# A helical minibinder against a GINS family protein

The target, a DNA replication complex GINS family protein or one domain of it: MGVIDYKTLREIQQKEVSSPKLSSLEENFYQTTAKFLEDKKCEAFSSNSITKIREYENLQKIIAIIKEKREEKILLMALRNEKINGYLTPEEKVFFENLVKALNDFRNSINQKTETVCESEALKVKVIKDIDAYKGLDGKIYGPFKQDEIVSLPKAEVEWLIKAKLAEMLVIK

The starting binder, 70 residues long: SEFERRAERLERMAAAGEASPATLILRVMALMREIRASGDESEEAEEIMARLRYLLGKLMWRLEEEAASQ

Backbone model:
């Protein structure tokens, strides 16, 4: 039985919400928290107490927020190619590694056609629909572009923008 | 198709702000992996994948903007 209780979970939630950095959690945090939540569920529904049912529901929300905020920070770590640090639980390390693999797979599919990208040509395309600013897997920011605008973009971006029906090739001889 | 309906739902949720960018990124990535695992190489599947790629890029940018404002 760790030191997981309603108060400590509230404090963890507040730290995770108020800070862009991960807070330190015990290695068994998710296991201990899951047991605590199950105990509170059994307590609430065996007692038929409105107060305990509300406590259980609030506890579910607190835990969900902690998980969501930590997942957001871990996703940012993966997007920024940051290295694993000691603030991740074992479960979160697996999650991070899976994210890195998925992102690399998507990046590799962009570059499938050639072994190098140093010869990527800029291509001119006409924008068919407004394109909001977005981040490419190459790390660059593209857009925003307005409908009917003519823009020069790397070949890799052009190919999928055309497939998404957001742009079309200009007249090419 | 089932993939088209799921992609449209994610696009609508992102436009409406119904979930956090991080949550939507994870769901978009999961759908993209499902489509690849299905082996569907039709023009419809390629269009859906391209739309999801664009949605992913918008959400990644939004997530980084939100993080920078903290």
């Amino acid at each position: 039985m760790g030191v997981i209780d309603y108060k400590t979970l509230r404090e963890i939630q507040q730290k995770e919400v108020s800070s862009p950095k991960l807070s330190s959690l015990e290695e068994n945090f998710y296991q201990t928290t899951a047991k605590f939540l199950e105990d509170k569920k059994c307590e609430a529904f065996s007692s038929n107490s409105i107060t305990k049912i509300r406590e259980y529901e609030n506890l579910q929300k607190i835990i969900a927020i902690i998980k969501e905020k930590r997942e957001e920070k871990i996703l940012l770590m993966a997007l920024r190619n940051e290295k694993i640090n000691g603030y991740l639980t074992p479960e979160e390390k697996v999650f991070f590694e899976n994210l890195v693999k998925a992102l690399n797979d998507f990046r590799n599919s962009i570059n499938q056609k050639t072994e190098t990208v140093c010869e990527s040509e800029a291509l001119k395309v006409k924008v068919i629909k407004d394109i909001d600013a977005y981040k490419g897997l190459d790390g660059k920011i593209y857009g925003p572009f307005k409908q009917d605008e003519i823009v020069s973009l790397p070949k890799a971006e052009v190919e999928w923008l055309i497939k998404a029906k957001l742009a079309e090739m200009l007249v090419i001889k | 198709s089932e993939f088209e309906r799921r992609a449209e739902r994610l696009e609508r949720m992102a436009a409406a702000g119904e979930a956090s960018p991080a949550t939507l990124i994870l769901r978009v990535m999961a759908l993209m992996r499902e489509i690849r695992a299905s082996g569907d190489e039709s023009e419809e599947a390629e269009e859906i994948m391209a739309r999801l790629r664009y949605l992913l890029g918008k959400l990644m940018w939004r997530l980084e903007e939100e993080a920078a404002s903290q």

## The site

The binder met the target with its second and third helices. Helix 2 lay against the target's L75, F95, L103 and F106. Helix 3 ran from the target's W160 and K163, past a stretch of loop and strand spanning I131 to L137, to the helical face bearing E72, L75, L76 and L79. Every residue named here with a number above 70 belongs to the target, and the rest belong to the binder.

Both the structures and the verdicts on whether binding rose, fell or held were computed, not measured. Each round was built on the best design so far, called the baseline, and compared with it.

## Helix 3 and its partners

When W61→Y was introduced in the first round, the prediction was tighter binding. The binder's tryptophan had rested on the target's A133, Y134 and I141, and tyrosine covered the same residues. The smaller ring may have fitted this strand surface more comfortably, but the unchanged contacts did not explain the gain. Y61 was carried forward.

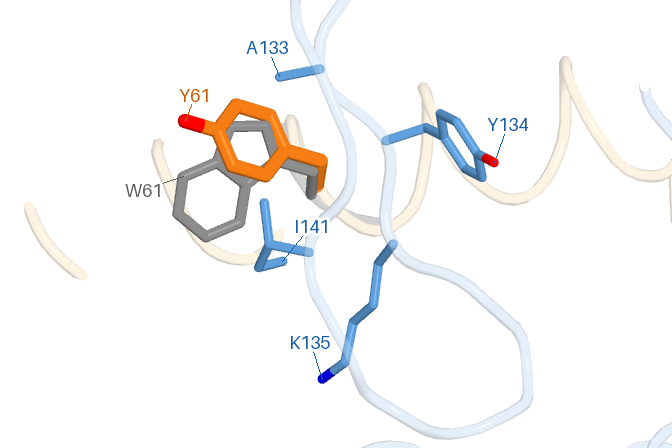
W61→Y beside the target's A133, Y134, K135 and I141, with the old side chain gray, the new one orange and target residues blue. The close-ups each come from a single predicted structure, whose polar contacts are dashed; the text follows the consensus of the predictions, so the two can differ.

The next variant combined R33→Q, E47→Q and L63→F, and it was predicted to bind the target better. Leucine at binder position 63 had touched the target's L75 and L76, whereas phenylalanine also reached E72 and L79. Q33 stayed against the target's F106, Q47 only grazed K163 and K165, and the binder's R36 gained contact with D105, including a hydrogen bond to its backbone. A broad ring spread over a leucine-rich face was a plausible source of the gain, although no replacement was isolated. All three entered the baseline.

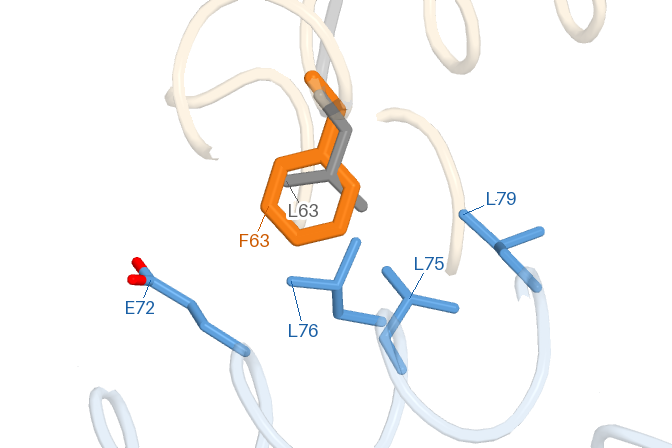
L63→F with the target's E72, L75, L76 and L79.

Under T23→S, Q47→E and E65→Q, computed affinity held steady. Binder positions 23 and 65 had no lasting contact with the target before or after. E47 formed a salt bridge with the target's K165, while R36 stopped packing against D105. An exposed ion pair often earns little because water already solvates both charges well, which may have applied here. The baseline was retained.

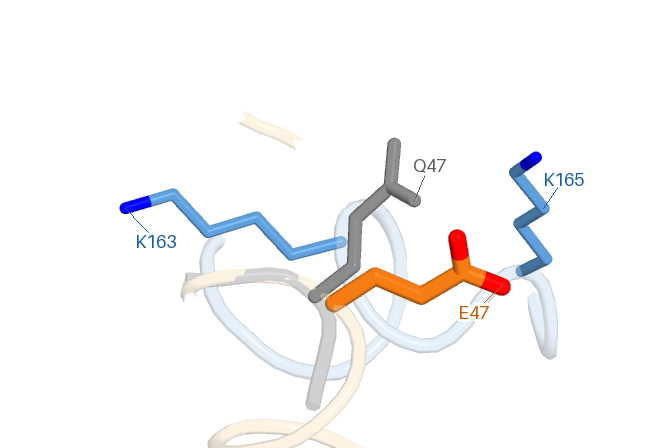
Q47→E near the target's K163 and K165.

The binder with A22→K, L26→Q and Y54→E was expected to bind far less avidly than the baseline, and it could not be placed reliably on the target. A22 had touched the target's E72, and L26 had lain against L75 and F95. Y54 had nestled among I131, Y134, W160 and L166 while hydrogen bonding to the backbone of D132. Polar or charged groups probably suited these largely nonpolar surroundings poorly, but the blame could not be divided. The variant was dropped.

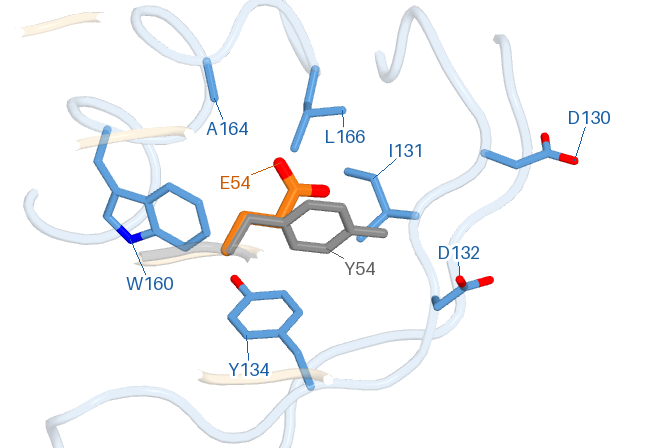
Y54→E, laid onto the baseline's pose, among the target's I131, D132, Y134, W160 and L166.

## Helix 1 and the contacts along helix 2

With E8→R, binding was likely to be comparable, according to the model. Neither side chain at this position in the binder's first helix made steady contact with the target, so the reversed charge apparently had nothing to act on. The binder's R36 slipped off the target's F106 without evident cost. The baseline kept E8.

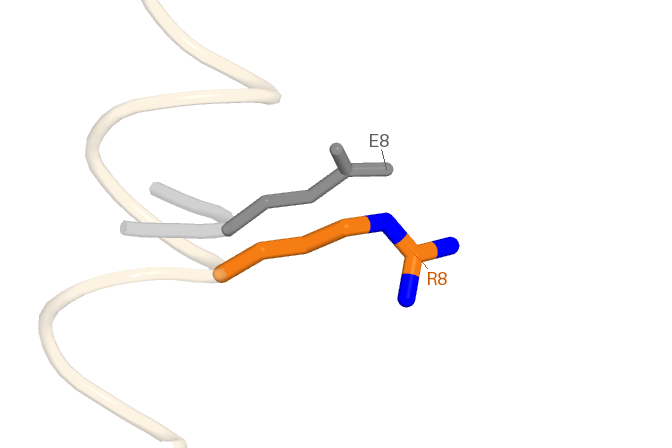
E8→R, with no target residue near enough to be drawn.

Introducing I25→V, R36→K and Q47→E led to looser predicted binding. V25 still touched the target's L75, but K36 merely brushed D105, where arginine had bonded to its backbone and leaned on both D105 and F106. E47 again paired with K165. Elsewhere, the binder's L26 gained the target's L99, while M60 lost L79 and F63 lost E72. Shortening residue 25 may have disturbed the packing around that helical face, though it was not tested alone. None of these replacements was kept.

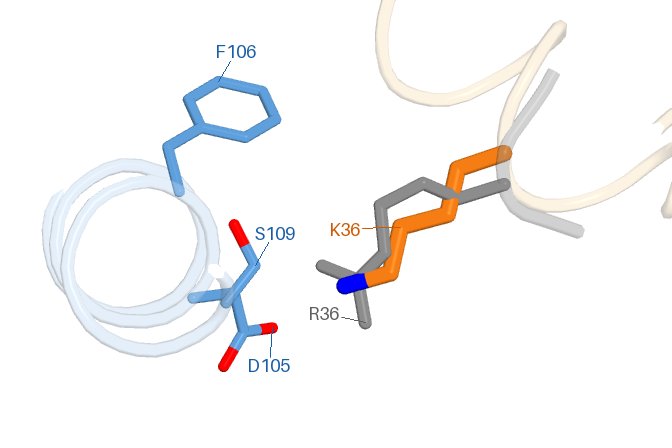
R36→K beside the target's D105, F106 and S109.

The variant carrying A22→W, E46→V and Y54→V was predicted to bind much worse, and no dependable complex emerged. Tryptophan added considerable bulk where alanine had sat against the target's E72. Valine could not reproduce the salt bridge from E46 to the target's K163, and at binder position 54 it offered neither the reach nor the hydroxyl of tyrosine. Any of these might have contributed, and the baseline stood.

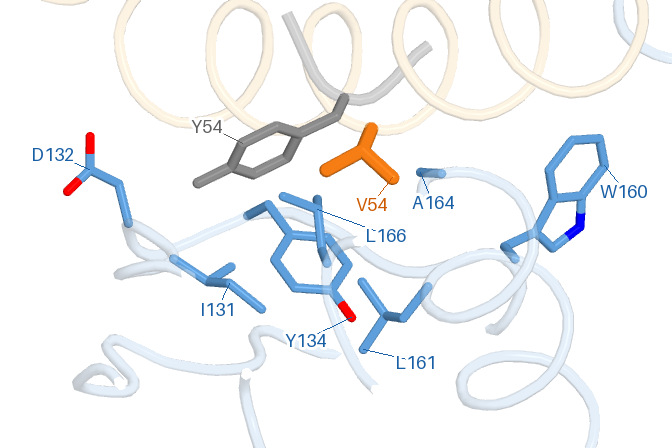
Y54→V among the target's I131, D132, Y134, W160 and L166.

## The strand surface and the region around F106

Under Y61→A, modelled affinity went down. Alanine kept contact with the target's Y134 but no longer reached A133 or I141, and the binder's R53 lost the salt bridge it made with E157 in the baseline. This single replacement suggested that the strand surface needed a side chain broad enough to cover it. Y61 stayed.

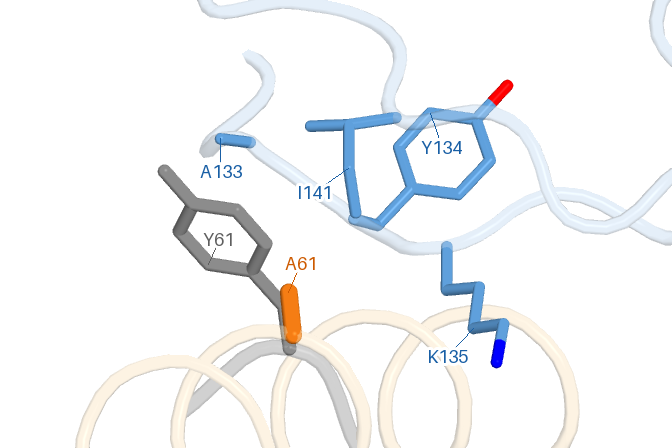
Y61→A against the target's A133, Y134, K135 and I141.

The binder with R36→P was expected to bind about as avidly as the baseline. Proline gave up the hydrogen bond to the target's D105 and the packing against D105 and F106, making no steady contact of its own. Those interactions therefore seemed dispensable, and the helix-breaking tendency of proline may have mattered little near the end of helix 2. By inference, the contacts lost with R36→K were an unlikely explanation for that earlier decline. The baseline was unchanged.

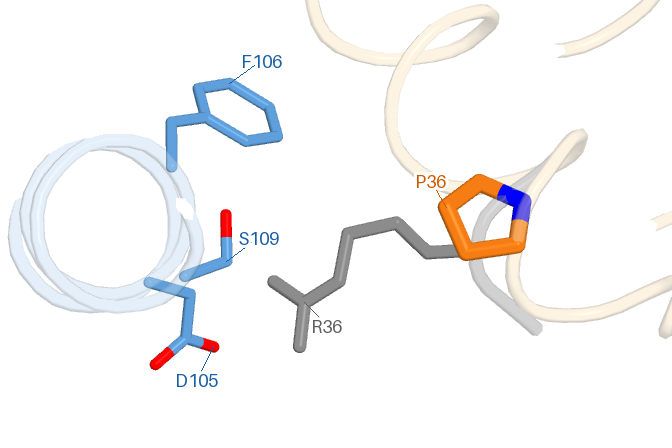
R36→P near the target's D105, F106 and S109.

Once I25→T, L26→D and R53→K were made, predicted binding was far poorer, with no trustworthy arrangement of the two chains. I25 and L26 had supplied nonpolar contact with the target's L75, and L26 also with F95. Burying a hydroxyl and a carboxylate there would be costly. Lysine preserved the charge of R53 but lacked its flat guanidinium group, and the arginine had lain against L137 and W160 while pairing with E157. The effects could not be separated, and the set was discarded.

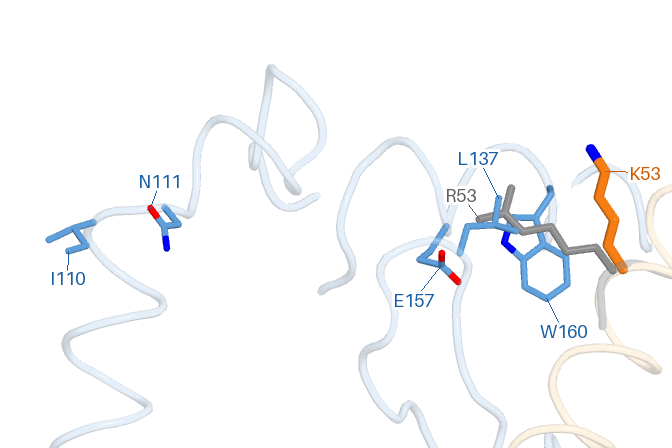
R53→K with the target's I110, L137, E157 and W160.

When Y61→E was introduced, the model indicated much looser binding. The packing on the target's A133, Y134 and I141 disappeared, and the new carboxylate lay close to the similarly charged D132. The binder's R53 also lost E157, and R36 lost D105. Repulsion added to lost coverage would explain why glutamate fared worse than alanine. Tyrosine was retained.

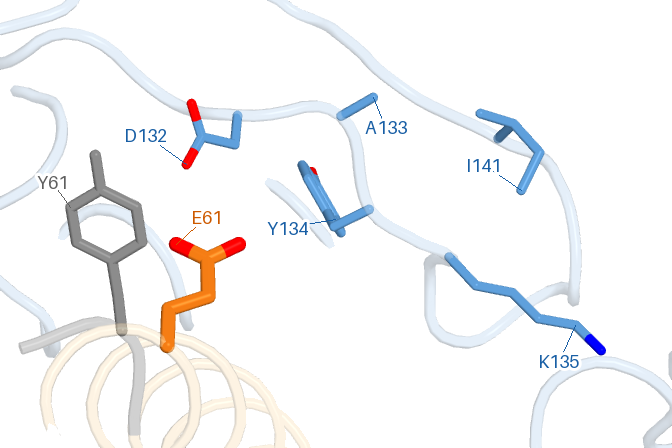
Y61→E with the target's D132, A133, Y134 and I141.

## The leucine face and the surroundings of W160

The F63→Y variant was predicted to bind the target worse. Its ring still lay on the target's L75, L76 and L79, but packing against E72 gave way to a hydrogen bond with that residue's backbone. The binder's R36 also lost its bond to D105. The new hydrogen bond may not have repaid the cost of taking a hydroxyl out of water, particularly as a helical backbone is usually well satisfied already. F63 remained in the baseline.

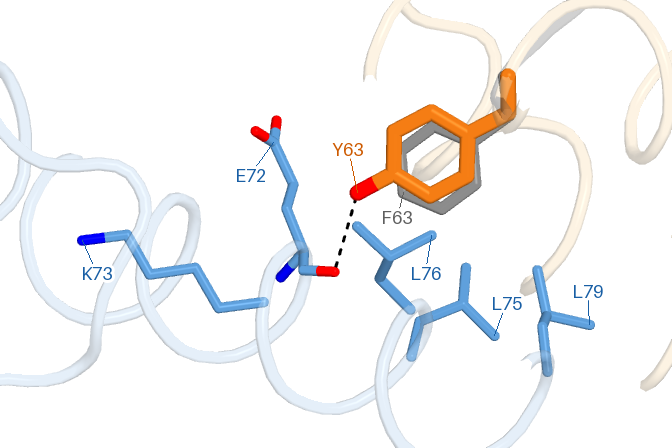
F63→Y against the target's E72, L75, L76 and L79.

Under E8→R, P21→N and Q47→E, predicted affinity stayed level. Binder positions 8 and 21 remained without steady target contacts. E47 restored the salt bridge to the target's K165, and R36 let go of D105. As before, forming that ion pair came with no net advantage, and the baseline was kept.

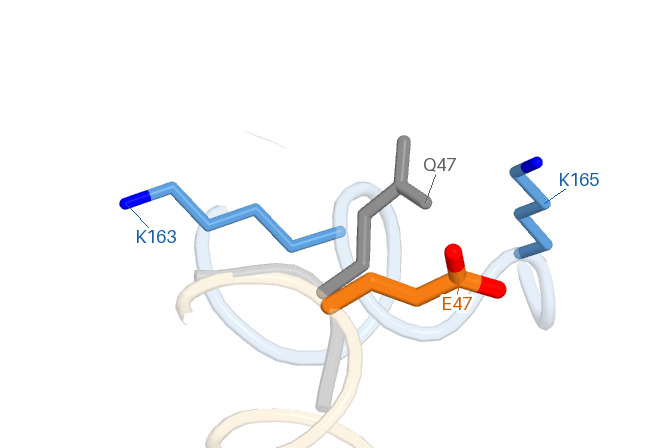
Q47→E beside the target's K163 and K165.

The binder with E46→I, Q47→I and Y54→R was expected to bind less avidly than the baseline. I46 touched the target's K163 without the former salt bridge, and I47 made no stable contact. R54 kept L166 and hydrogen bonded to the backbone of D130, but gave up I131, Y134, W160 and the bond to D132. The binder's A50 also lost W160, and F63 lost E72. Poorer filling of the pocket that had held Y54 was a reasonable, though unisolated, explanation. The replacements were not adopted.

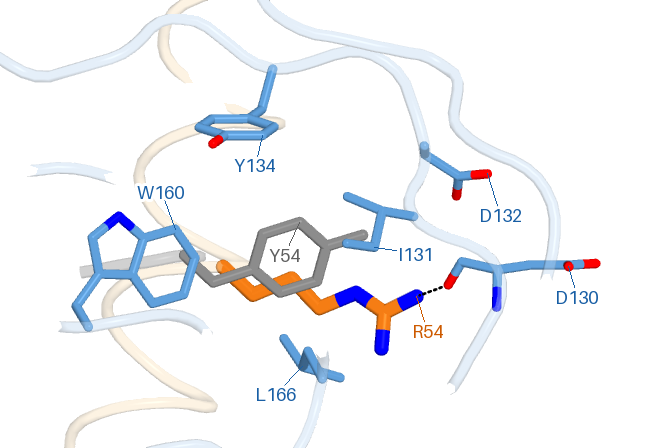
Y54→R among the target's D130, I131, D132, Y134, W160 and L166.

With R53→L, Y61→E and A67→R, computed binding was far poorer, and the binder found no convincing position. Leucine could not replace the salt bridge from R53 to the target's E157, and arginine put a long charged chain where A67 had touched L76. Y61→E had already caused a large predicted loss by itself, so this round revealed little about its companions. The baseline stood.

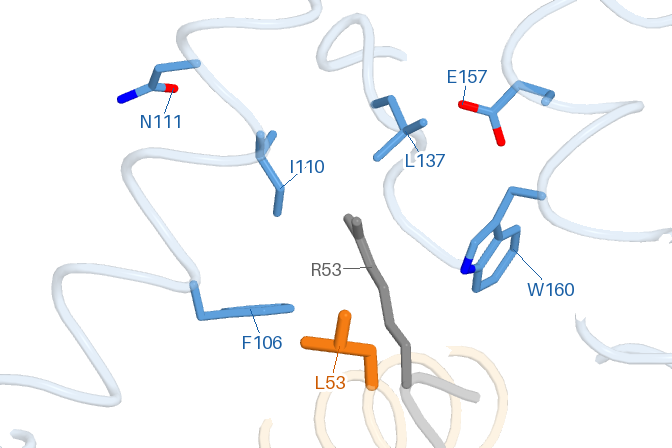
R53→L with the target's I110, L137, E157 and W160.

Introducing L26→Y, A50→E and R53→P gave much looser predicted binding and no reliable complex. Tyrosine enlarged the residue that had fitted against the target's L75 and F95. Glutamate brought size and charge to the place where A50 had met W160, K163 and A164. Proline removed the contacts of R53 and, in the middle of helix 3, would probably have distorted the backbone. No single cause could be identified, and the variant was set aside.

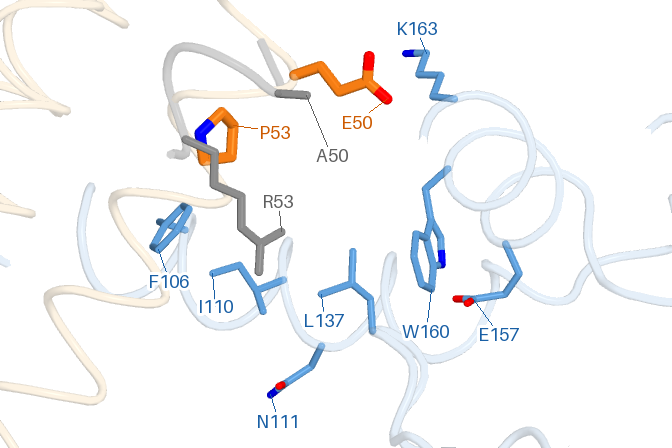
R53→P and A50→E with the target's L137, E157, W160 and K163.

## The acidic residues flanking helix 3

The K58→Y variant was predicted to bind worse. Tyrosine still packed against the target's D132 but could not form the salt bridge that lysine had made, and the binder's R36 lost its hydrogen bond to D105. Since R36 had appeared dispensable, the missing positive charge was the likelier cause. Unlike the ion pair offered by E47, this one seemed to contribute, and K58 was kept.

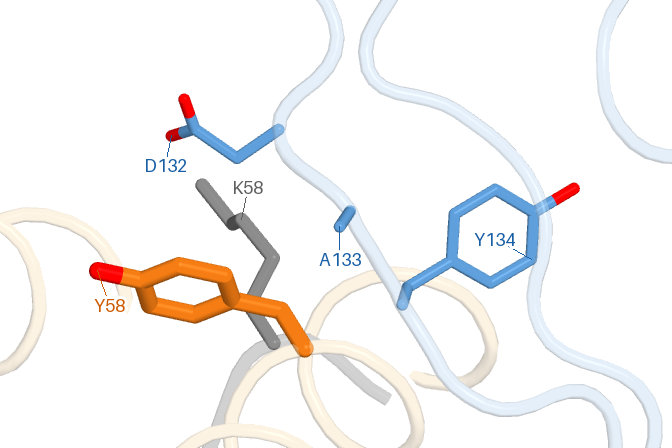
K58→Y beside the target's D132, A133 and Y134.

Under F63→H, predicted affinity fell sharply, and the model gave no credible placement of the binder. Phenylalanine had spanned the target's E72, L75, L76 and L79. Histidine is also aromatic, but its ring is smaller and carries polar nitrogens. Taken with the tyrosine result, this suggested that the face preferred a wholly nonpolar ring. F63 was retained.

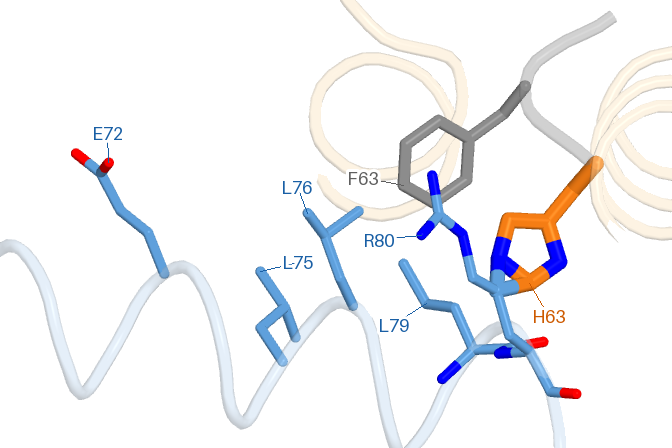
F63→H with the target's E72, L75, L76, L79 and R80.

## The assembled interface

The best design came from the second round and carried R33→Q, E47→Q, W61→Y and L63→F. It was predicted to bind far better than the starting binder, with a confidently modelled interface.

Its sequence: SEFERRAERLERMAAAGEASPATLILRVMALMQEIRASGDESEEAEQIMARLRYLLGKLMYRFEEEAASQ

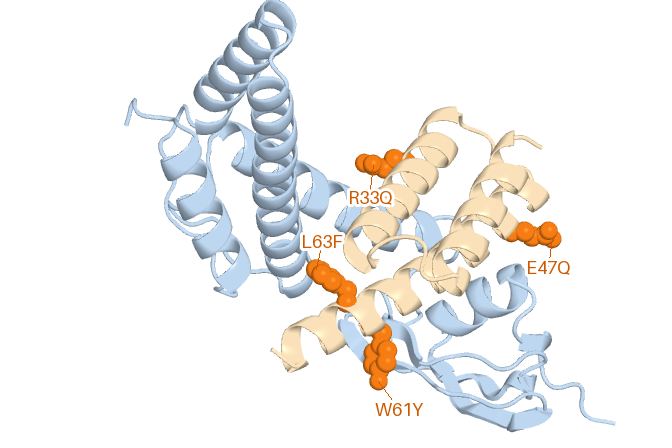
The whole final complex, with the target pale blue, the binder pale orange and the side chains that differ from the start as orange spheres.

The predictions favored a binder anchored by helix 3, and single replacements gave the clearest evidence at three of its positions. Position 61 called for a broad, uncharged ring over the target's A133, Y134 and I141, with tyrosine preferred to tryptophan. Position 63 was best served by phenylalanine against L75, L76 and L79, and position 58 by lysine paired with D132.

Combined replacements gave less certain support for keeping the binder's Y54 in the pocket formed by I131, Y134, W160 and L166, R53 against W160 and E157, and E46 opposite K163. The same caution applied to nonpolar I25 and L26 on helix 2 and to the small alanines at 22 and 50. Binder positions 8, 21, 23, 36, 47 and 65 appeared tolerant of the changes tried.

The predictions argued against shrinking residue 61 to alanine or making it acidic beside the target's D132, against polar rings at 63, and against giving up the charge at 58. More tentatively, they disfavored polar groups on the nonpolar face of helix 2 and proline within helix 3.